The target is a bacterial thioesterase domain-containing protein. The binding site combines an exposed edge of its β-sheet with a neighbouring helix and nearby loops, and the binder is a 68-residue miniprotein.

Target sequence: MKSSSIKLRVRYPETDKMGVVHHTNYFVYFEMGRLEYLRSLGLPYPELEKENTQLAVLEAHCKYKAPARFDDVLVVETWLSGLSYAQMELSYKIWREEASDEDSRGTSPHTATQPRTLLAEGSTTLVCIDDNLKLKRIPDRIRNILPSEDTA

Starting binder: SPPPRVTLKIQREKDGVPELESAEGITAVIERDDEGVSATIKIPRPDLAYLYGAVLRELQKFEPYLRQ

The predicted pose of the binder on its target:
């Protein structure tokens, strides 16, 4: 199963008066991850639109594990978890990278893993439609990555 | 006619779980269980999907339910 990740740094407008990210912004972070996931498959969203294709959200789910705060560095993982003729499910995890200070940096350039805390997980169900809102088949670039449909 | 207006209002469900429901059938439900808090948004038809951002804005009004 192929996944993609993006990094983002939390900004003030995303937070409440106490410096904590508004819970609904996690769905915006999912969208950011989704757009980059599609780009990694060669399907940047503007190219889909040029082909009379839209992916519209019909369901979205987020389970909140821990808060994100201003200036946190977040990693958004995204992967394809379900597929039908005209619908797809993407799944997400949002992690906070834990800081490495200067003394730790001098000794850890070889470690592959940054410490991370899981902040949220979720999913979106998307429907593929044209400009007239008629259902379209999910593009082959996406269909070809599912293990159960991949015979090559 | 003008674009459809969706009035989202939280309605208490059983066990005190907040739920947003619209005349268009869009729902947003906040649930609390042993593993924590979750939020689920359902948009029943593709022609309503342009309202996703508006649903998120309305759901934000219930931030206190998500902080506990």
């Amino acid at each position: 199963m192929k996944s993609s990740s993006i990094k983002l740094r939390v900004r003030y407008p995303e937070t409440d008066k106490m410096g904590v990210v508004h819970h609904t912004n996690y769905f915006v972070y999912f969208e950011m991850g989704r757009l980059e996931y599609l780009r990694s498959l060669g399907l940047p969203y503007p190219e889909l639109e040029k082909e009379n294709t839209q992916l519209a959200v019909l369901e979205a789910h987020c389970k909140y594990k821990a808060p994100a705060r201003f200036d946190d560095v977040l990693v958004v993982e995204t992967w394809l978890s379900g597929l039908s003729y005209a619908q797809m499910e993407l799944s997400y995890k949002i992690w906070r990278e834990e800081a490495s200070d200067e003394d730790s940096r001098g000794t850890s350039p070889h470690t592959a893993t940054q410490p991370r805390t899981l902040l949220a997980e979720g999913s979106t169900t998307l429907v593929c439609i044209d400009d007239n809102l008629k259902l379209k088949r999910i593009p082959d670039r996406i269909r070809n990555i599912l293990p159960s449909e991949d015979t090559a | 006619s003008p674009p459809p207006r969706v009035t989202l209002k939280i309605q208490r469900e059983k066990d005190g779980v907040p739920e947003l429901e619209s005349a268009e059938g869009i729902t947003a439900v906040i649930e609390r269980d042993d593993e924590g808090v979750s939020a689920t948004i359902k948009i029943p038809r593709p022609d309503l999907a342009y309202l996703y951002g508006a649903v998120l804005r309305e759901l934000q009004k219930f931030e206190p339910y998500l902080r506990q």

All structures and outcomes here reflect how the interface looks in a computed prediction, and none was measured at the bench.

In the starting design, which is the first baseline, binder V37, A39, I41 and I43 form backbone hydrogen bonds with target Y64, C62, A60 and L58 respectively, extending the sheet. The binder's helix lies alongside, running from P46 against target V127 and I129, past L56 against target F27, to E63 against target H22 and H23.

Round 1 tries Q60T, and in its presence predicted binding appears unaffected. Q60, on the binder helix, hydrogen bonds to target H22 and rests against both H22 and T24. The shorter threonine keeps only the T24 contact, which suggests that the bond to H22 contributes little. The baseline stays as it is.

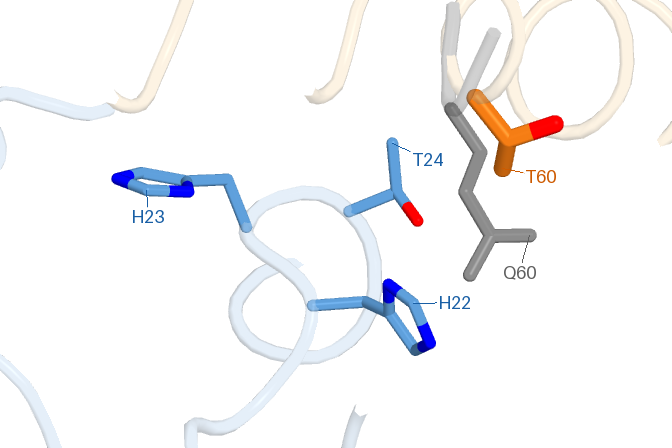
Q60T near target H22, H23 and T24, with the old side chain gray, the new one orange and target residues blue. In every panel, a dashed line is a polar contact in that particular model; a bond that most other predictions lack is treated as absent in the text.

In round 2, A39M + I41S + I43Y is expected to lower affinity sharply. All three sit on the binder's pairing strand, where A39 and I41 cover target F27 and I43 meets target L58. The variant has no reliable docked structure, so its contacts are unknown. Serine removes hydrophobic surface while methionine and tyrosine demand more room, but the blame can't be assigned to any one of them. The set is dropped.

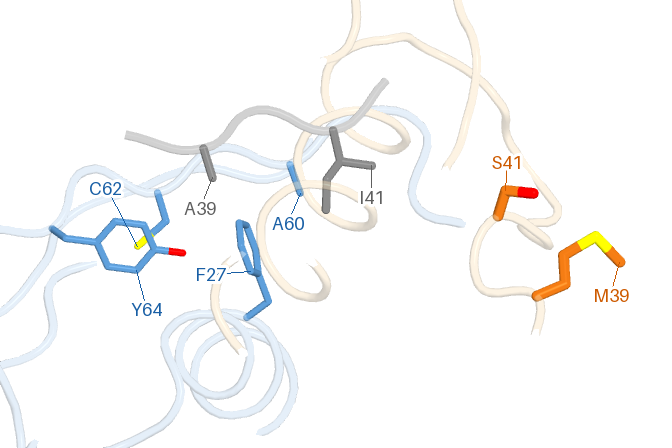
A39M and I41S laid onto the earlier pose, with target F27, A60, C62 and Y64.

Round 3 makes the E35Q + I41K + L56F substitutions, which greatly reduce predicted affinity. In the baseline, the binder's loop residue E35 forms a salt bridge with target K63, while I41 and L56 both lean on target F27. Again the binder can't be placed with confidence. Burying a lysine beside an aromatic ring is a plausible cause, though the lost salt bridge or the bulkier phenylalanine could matter too. None is kept.

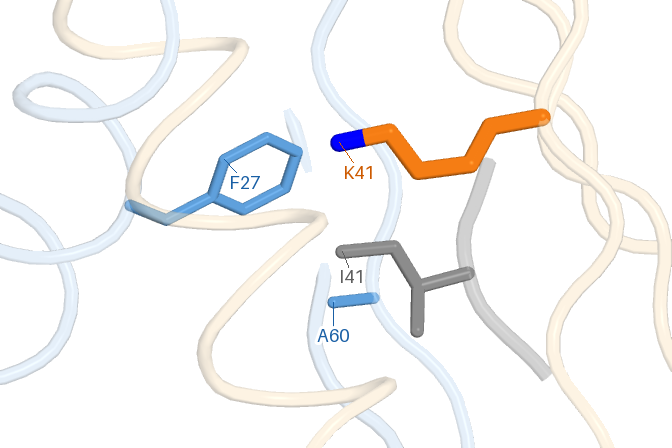
I41K laid onto the earlier pose, with target F27 and A60.

Round 4 tests Y52N, which is computed to be favorable for binding. Y52 reaches from the binder helix to target V57 and A60, whereas asparagine makes no lasting contact with the target. Elsewhere, binder T40, P46 and A49 pick up target E59, L58 and A56 respectively. Binder A39 loses its packing with target F27 and Y64, and binder R67 its packing with target V20. The smaller residue may let the binder settle differently against the sheet edge, although the contacts don't clearly explain the gain. Y52N joins the baseline.

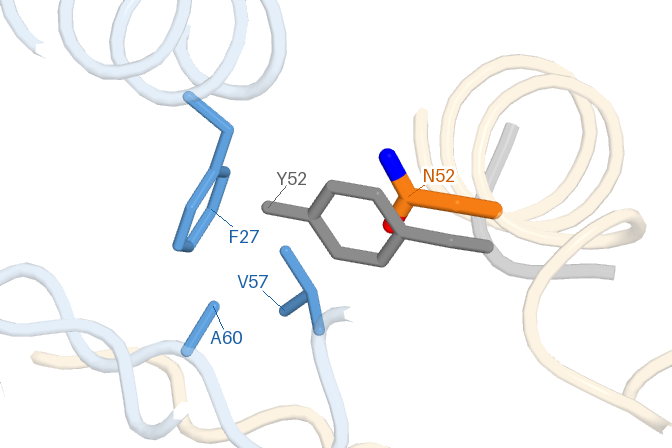
Y52N with target F27, V57 and A60.

With A39L in round 5, the modelled binder grips the target about the same. Alanine here offers only its backbone pairing with target C62. Leucine keeps that and reaches target F27, and binder L56 gains a contact with target T24. There is evidently room for a larger hydrophobic group, but filling it brings no clear benefit in this background, so A39 stays.

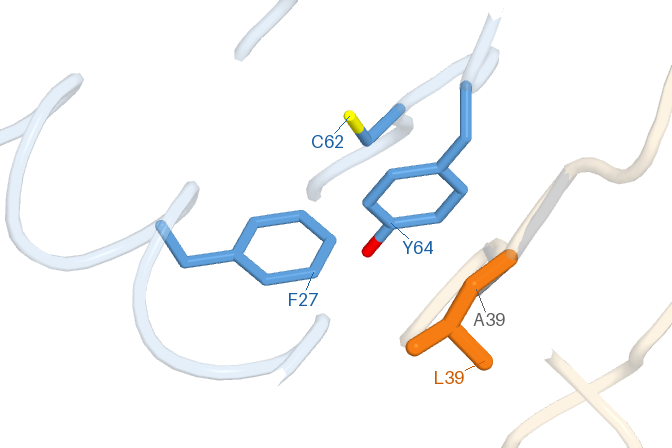
A39L with target F27, C62 and Y64.

The round 6 change, A39Y + D47L + E63W, seems to hurt predicted binding badly. Binder A39 pairs with target C62, D47 only grazes target L133, and E63 hydrogen bonds to both the side chain and backbone of target H23. No trustworthy complex emerges. Tryptophan can't replace a carboxylate as a hydrogen bond acceptor, and tyrosine may crowd the strand, but these explanations can't be separated. The baseline is unchanged.

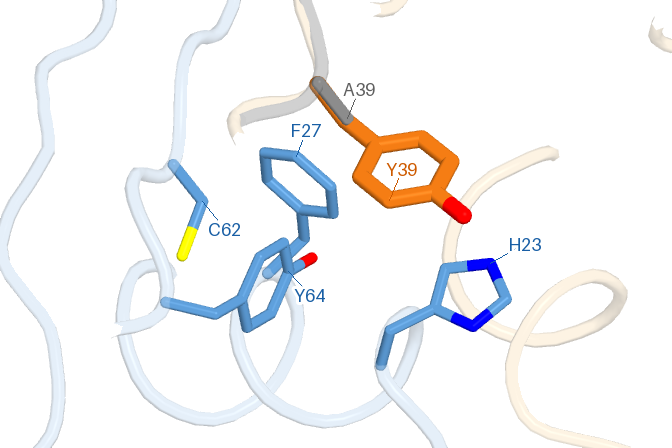
A39Y with target H23, F27, C62 and Y64.

Round 7 tries P46S + L56W + L59I, and in their presence predicted binding appears much diminished. These are hydrophobic contacts along the binder helix: P46 with target L58, V127 and I129, L56 with target F27, and L59 with target T24. The variant's placement is too uncertain to read contacts from. Making the first polar, the second much larger and the third β-branched may spoil the fit of the whole helix face. All three are discarded.

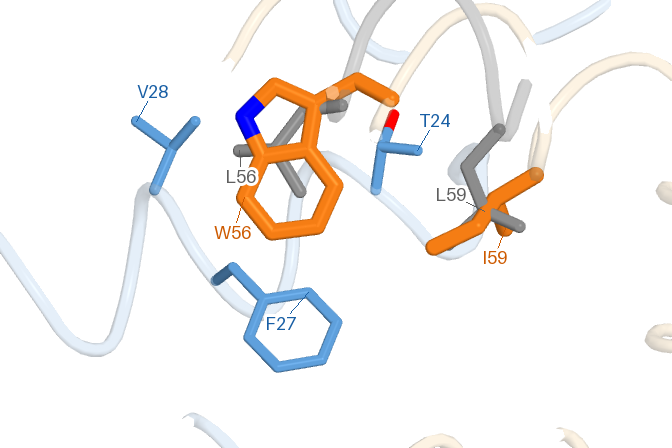
L56W and L59I with target T24, F27 and V28.

In round 8, A49S is expected to lower affinity. A49, on the binder helix, sits against target A56, and serine does too. Binder A39 even regains contacts with target H61 and Y64, and binder D47 moves against target L133, so the contacts don't account for the decline. One possibility is that a hydroxyl is costly to shield from water in this nonpolar spot. Alanine stays.

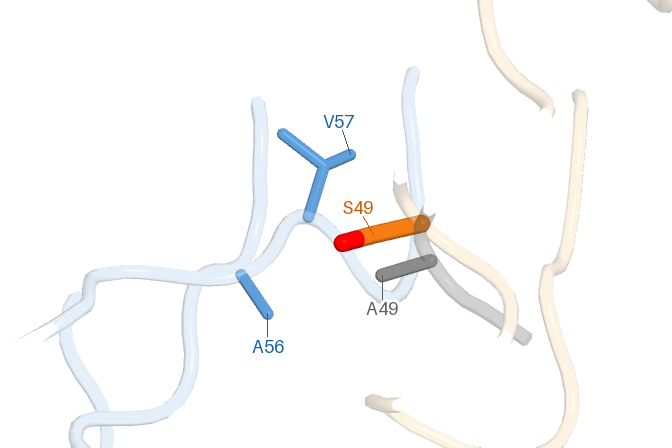
A49S with target A56 and V57.

Round 9 makes the D33N + A39L + A49S substitutions, which are neutral with respect to predicted affinity. D33, on a neighbouring binder strand, loses its salt bridge with target K63 on becoming asparagine. Binder L39 again reaches target F27, and S49 stays against target A56. Since A49S alone was a setback, the other mutations appear to offset it, perhaps through the leucine's packing. The baseline doesn't move.

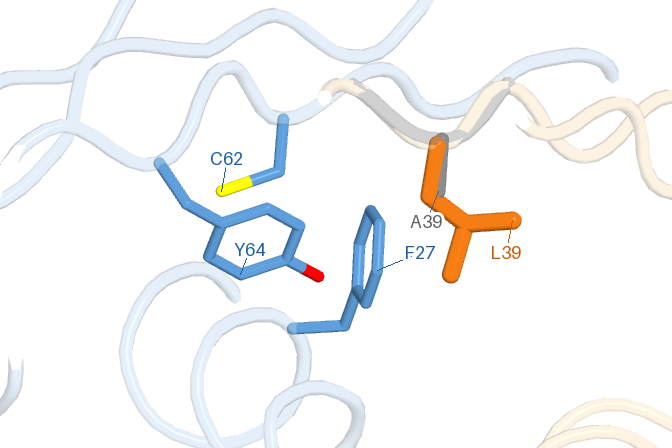
A39L with target F27, C62 and Y64.

Round 10 tests P18V + A39L + N52Y, which is computed to be favorable for binding. Binder L39 adds packing against target F27, the restored Y52 returns to target V57 and A60, and binder Q60 meets target T24. The contacts that binder T40, P46 and A49 gained in round 4 fall away. Position 18 lies on another binder strand and has no stable contact with the target as either residue, so any effect is probably indirect, perhaps because valine suits a β-strand better than proline. L39 and Y52 may also work better together than apart, but no variant isolates that. All three enter the baseline.

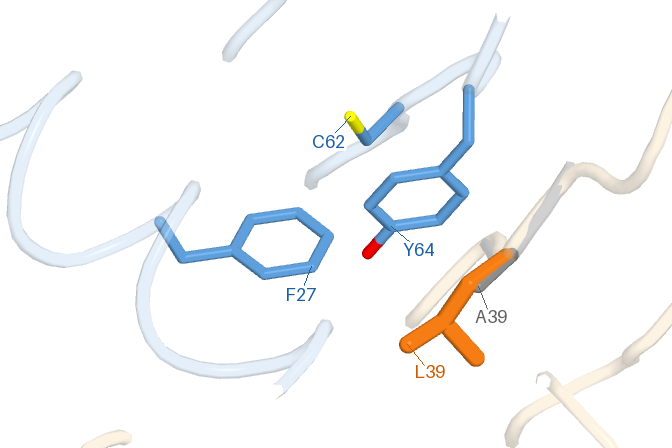
A39L shown beside target F27, C62 and Y64.

With Q60M in round 11, the modelled binder grips the target about the same. In this baseline Q60 touches target T24, and methionine trades that for target H22. Together with round 1, this suggests a tolerant position where polar and nonpolar side chains serve about equally well. Q60 stays.

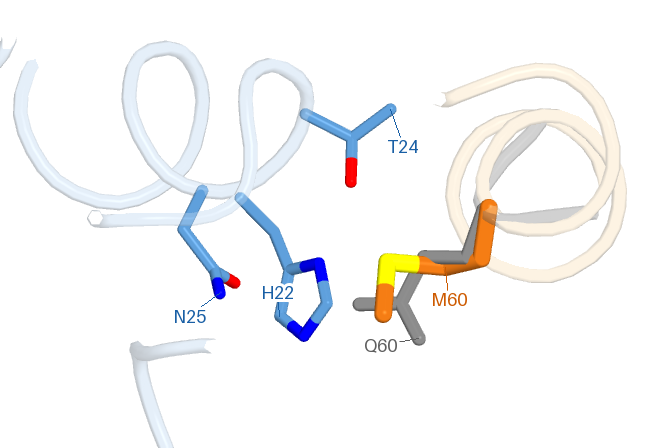
Q60M with target H22, T24 and N25.

The round 12 change, I41T + R45Q + D47S, seems to do nothing to predicted binding. Binder T41 keeps the backbone pairing with target A60 but gives up isoleucine's contact with target F27. Binder positions 45 and 47 only skim target L58 and L133, before and after. Binder Q60 and E63 also lose their packing with target T24 and H22. Threonine's β-branching may preserve the strand while binder L39 covers the phenylalanine. The set isn't adopted.

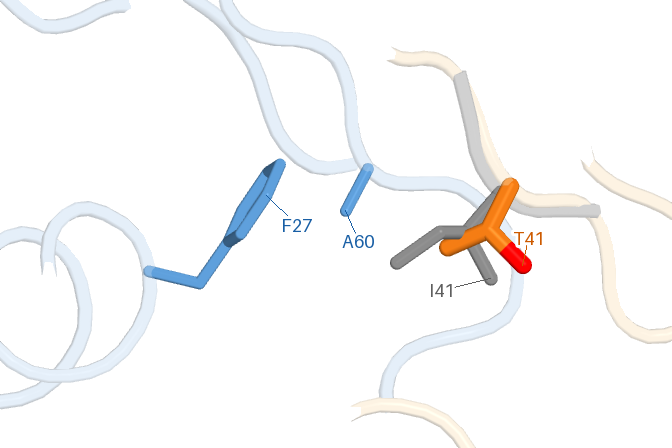
I41T with target F27 and A60.

Round 13 tries A49L + Y52W + L66F, and in their presence predicted binding appears diminished. All three enlarge side chains on the binder helix. L49 presses on target A56 and L58, which alanine only brushed, and W52 adds a hydrogen bond to the backbone of target V57. F66 reaches target Y64 but loses leucine's backbone hydrogen bond to target H23. Meanwhile binder V37 and P46 lose their packing with target Y64 and V127. The added bulk may prop the binder away from contacts it already had, and the set is dropped.

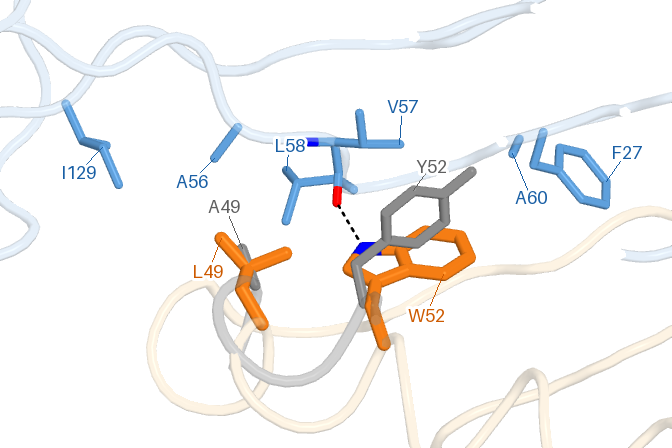
Y52W and A49L with target F27, A56, V57, L58, A60 and I129.

In round 14, L39W + I41V + I43Y is expected to lower affinity. The strand pairing survives, and binder W39 spreads across target H23, T24, F27 and Y64. Binder V41 no longer reaches target F27, while Y43 adds target V57. On the binder helix, Y52 loses target A60, Q60 loses target T24, and L66 loses its bond to target H23. Despite some gains near target A56, L58 and E59, the large rings may be displacing the helix. None is carried forward.

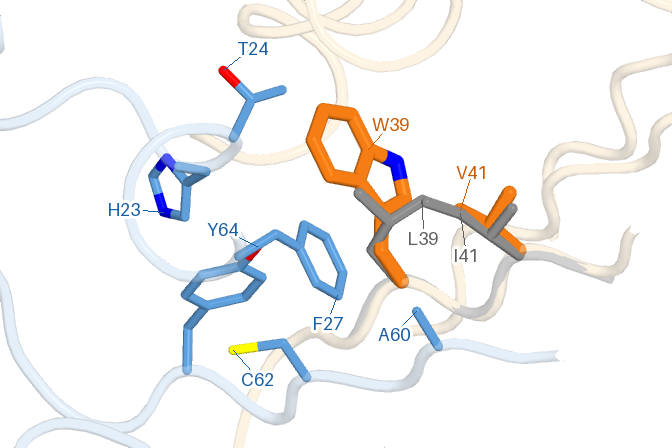
L39W and I41V with target H23, T24, F27, A60, C62 and Y64.

Round 15 makes the I43F substitution, which is neutral with respect to predicted affinity. Like isoleucine, phenylalanine pairs with and rests against target L58. Binder T40, P46 and A49 regain target E59, L58 and A56 without any clear payoff. This end of the strand apparently has room for a ring but no need of one, so I43 stays.

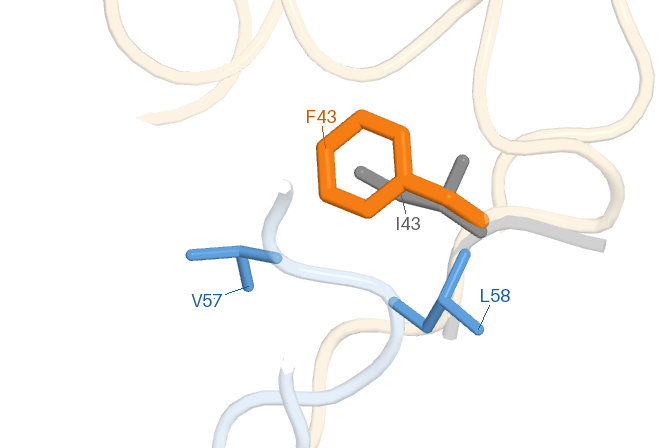
I43F with target V57 and L58.

Round 16 tests R45E + L56S + L66A, which is computed to be unfavorable for binding. The binder's loop position 45 remains at the fringe of target L58. Binder S56 loses leucine's contact with target F27, and A66 lets go of target H23. The unmutated binder E63 also loses its hydrogen bonds to target H23, while binder L39 gains target Y64. Trimming both leucines probably loosens the helix, though the charge reversal can't be ruled out. The baseline holds.

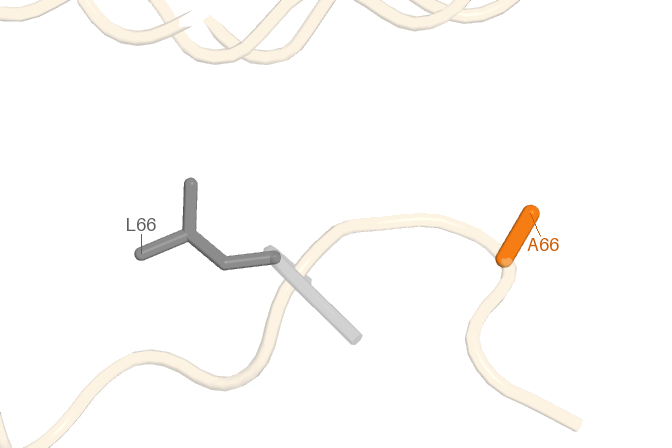
L66A with the old binder laid onto the new pose, and no target residue close enough to draw.

The best design overall is the one from round 10. Its predicted interface is confident and its predicted binding is far better than the start's, yet it differs only by P18V + A39L, because position 52 has returned to tyrosine.

Final binder: SPPPRVTLKIQREKDGVVELESAEGITAVIERDDEGVSLTIKIPRPDLAYLYGAVLRELQKFEPYLRQ

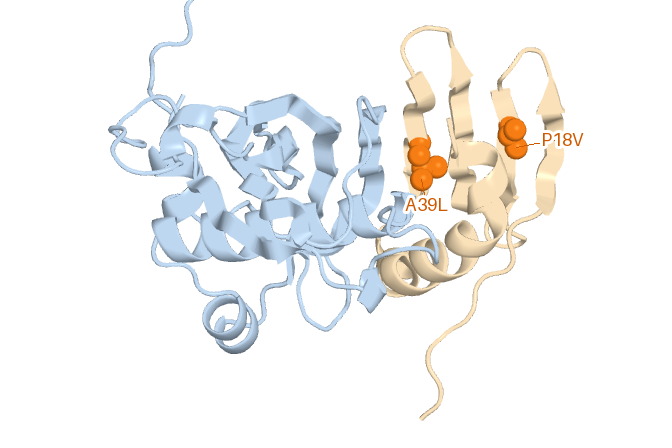
The final complex, with the target pale blue, the binder pale orange and side chains that differ from the start as orange spheres.

For this target, the predictions favor a binder strand that pairs through positions 37, 39, 41 and 43 with the sheet edge from target Y64 to L58. Around target F27 they favor medium-sized hydrophobic residues, with leucine at binder 39 and 56 and isoleucine at 41, where threonine also passes in one combination. Binder 43 accepts isoleucine or phenylalanine.

On the binder helix, the preferred design keeps P46 against target V127 and I129, a small nonpolar residue at 49, and E63 and L66 holding target H23. Position 52 depends on context: asparagine does better with A39 and P18, while the best design uses tyrosine with L39 and V18. Binder E35 retains its salt bridge with target K63, though its value is never tested alone, and position 60 is forgiving.

The predictions argue against large aromatics at binder 39 or 56, serine or lysine at 41, enlarging several helix residues at once, and shrinking the leucines at 56 and 66. Those warnings come from combined mutations, so they don't single out any one residue. Additional contacts alone are a poor guide here, and the models favor side chains that let the strand and helix sit against the target together.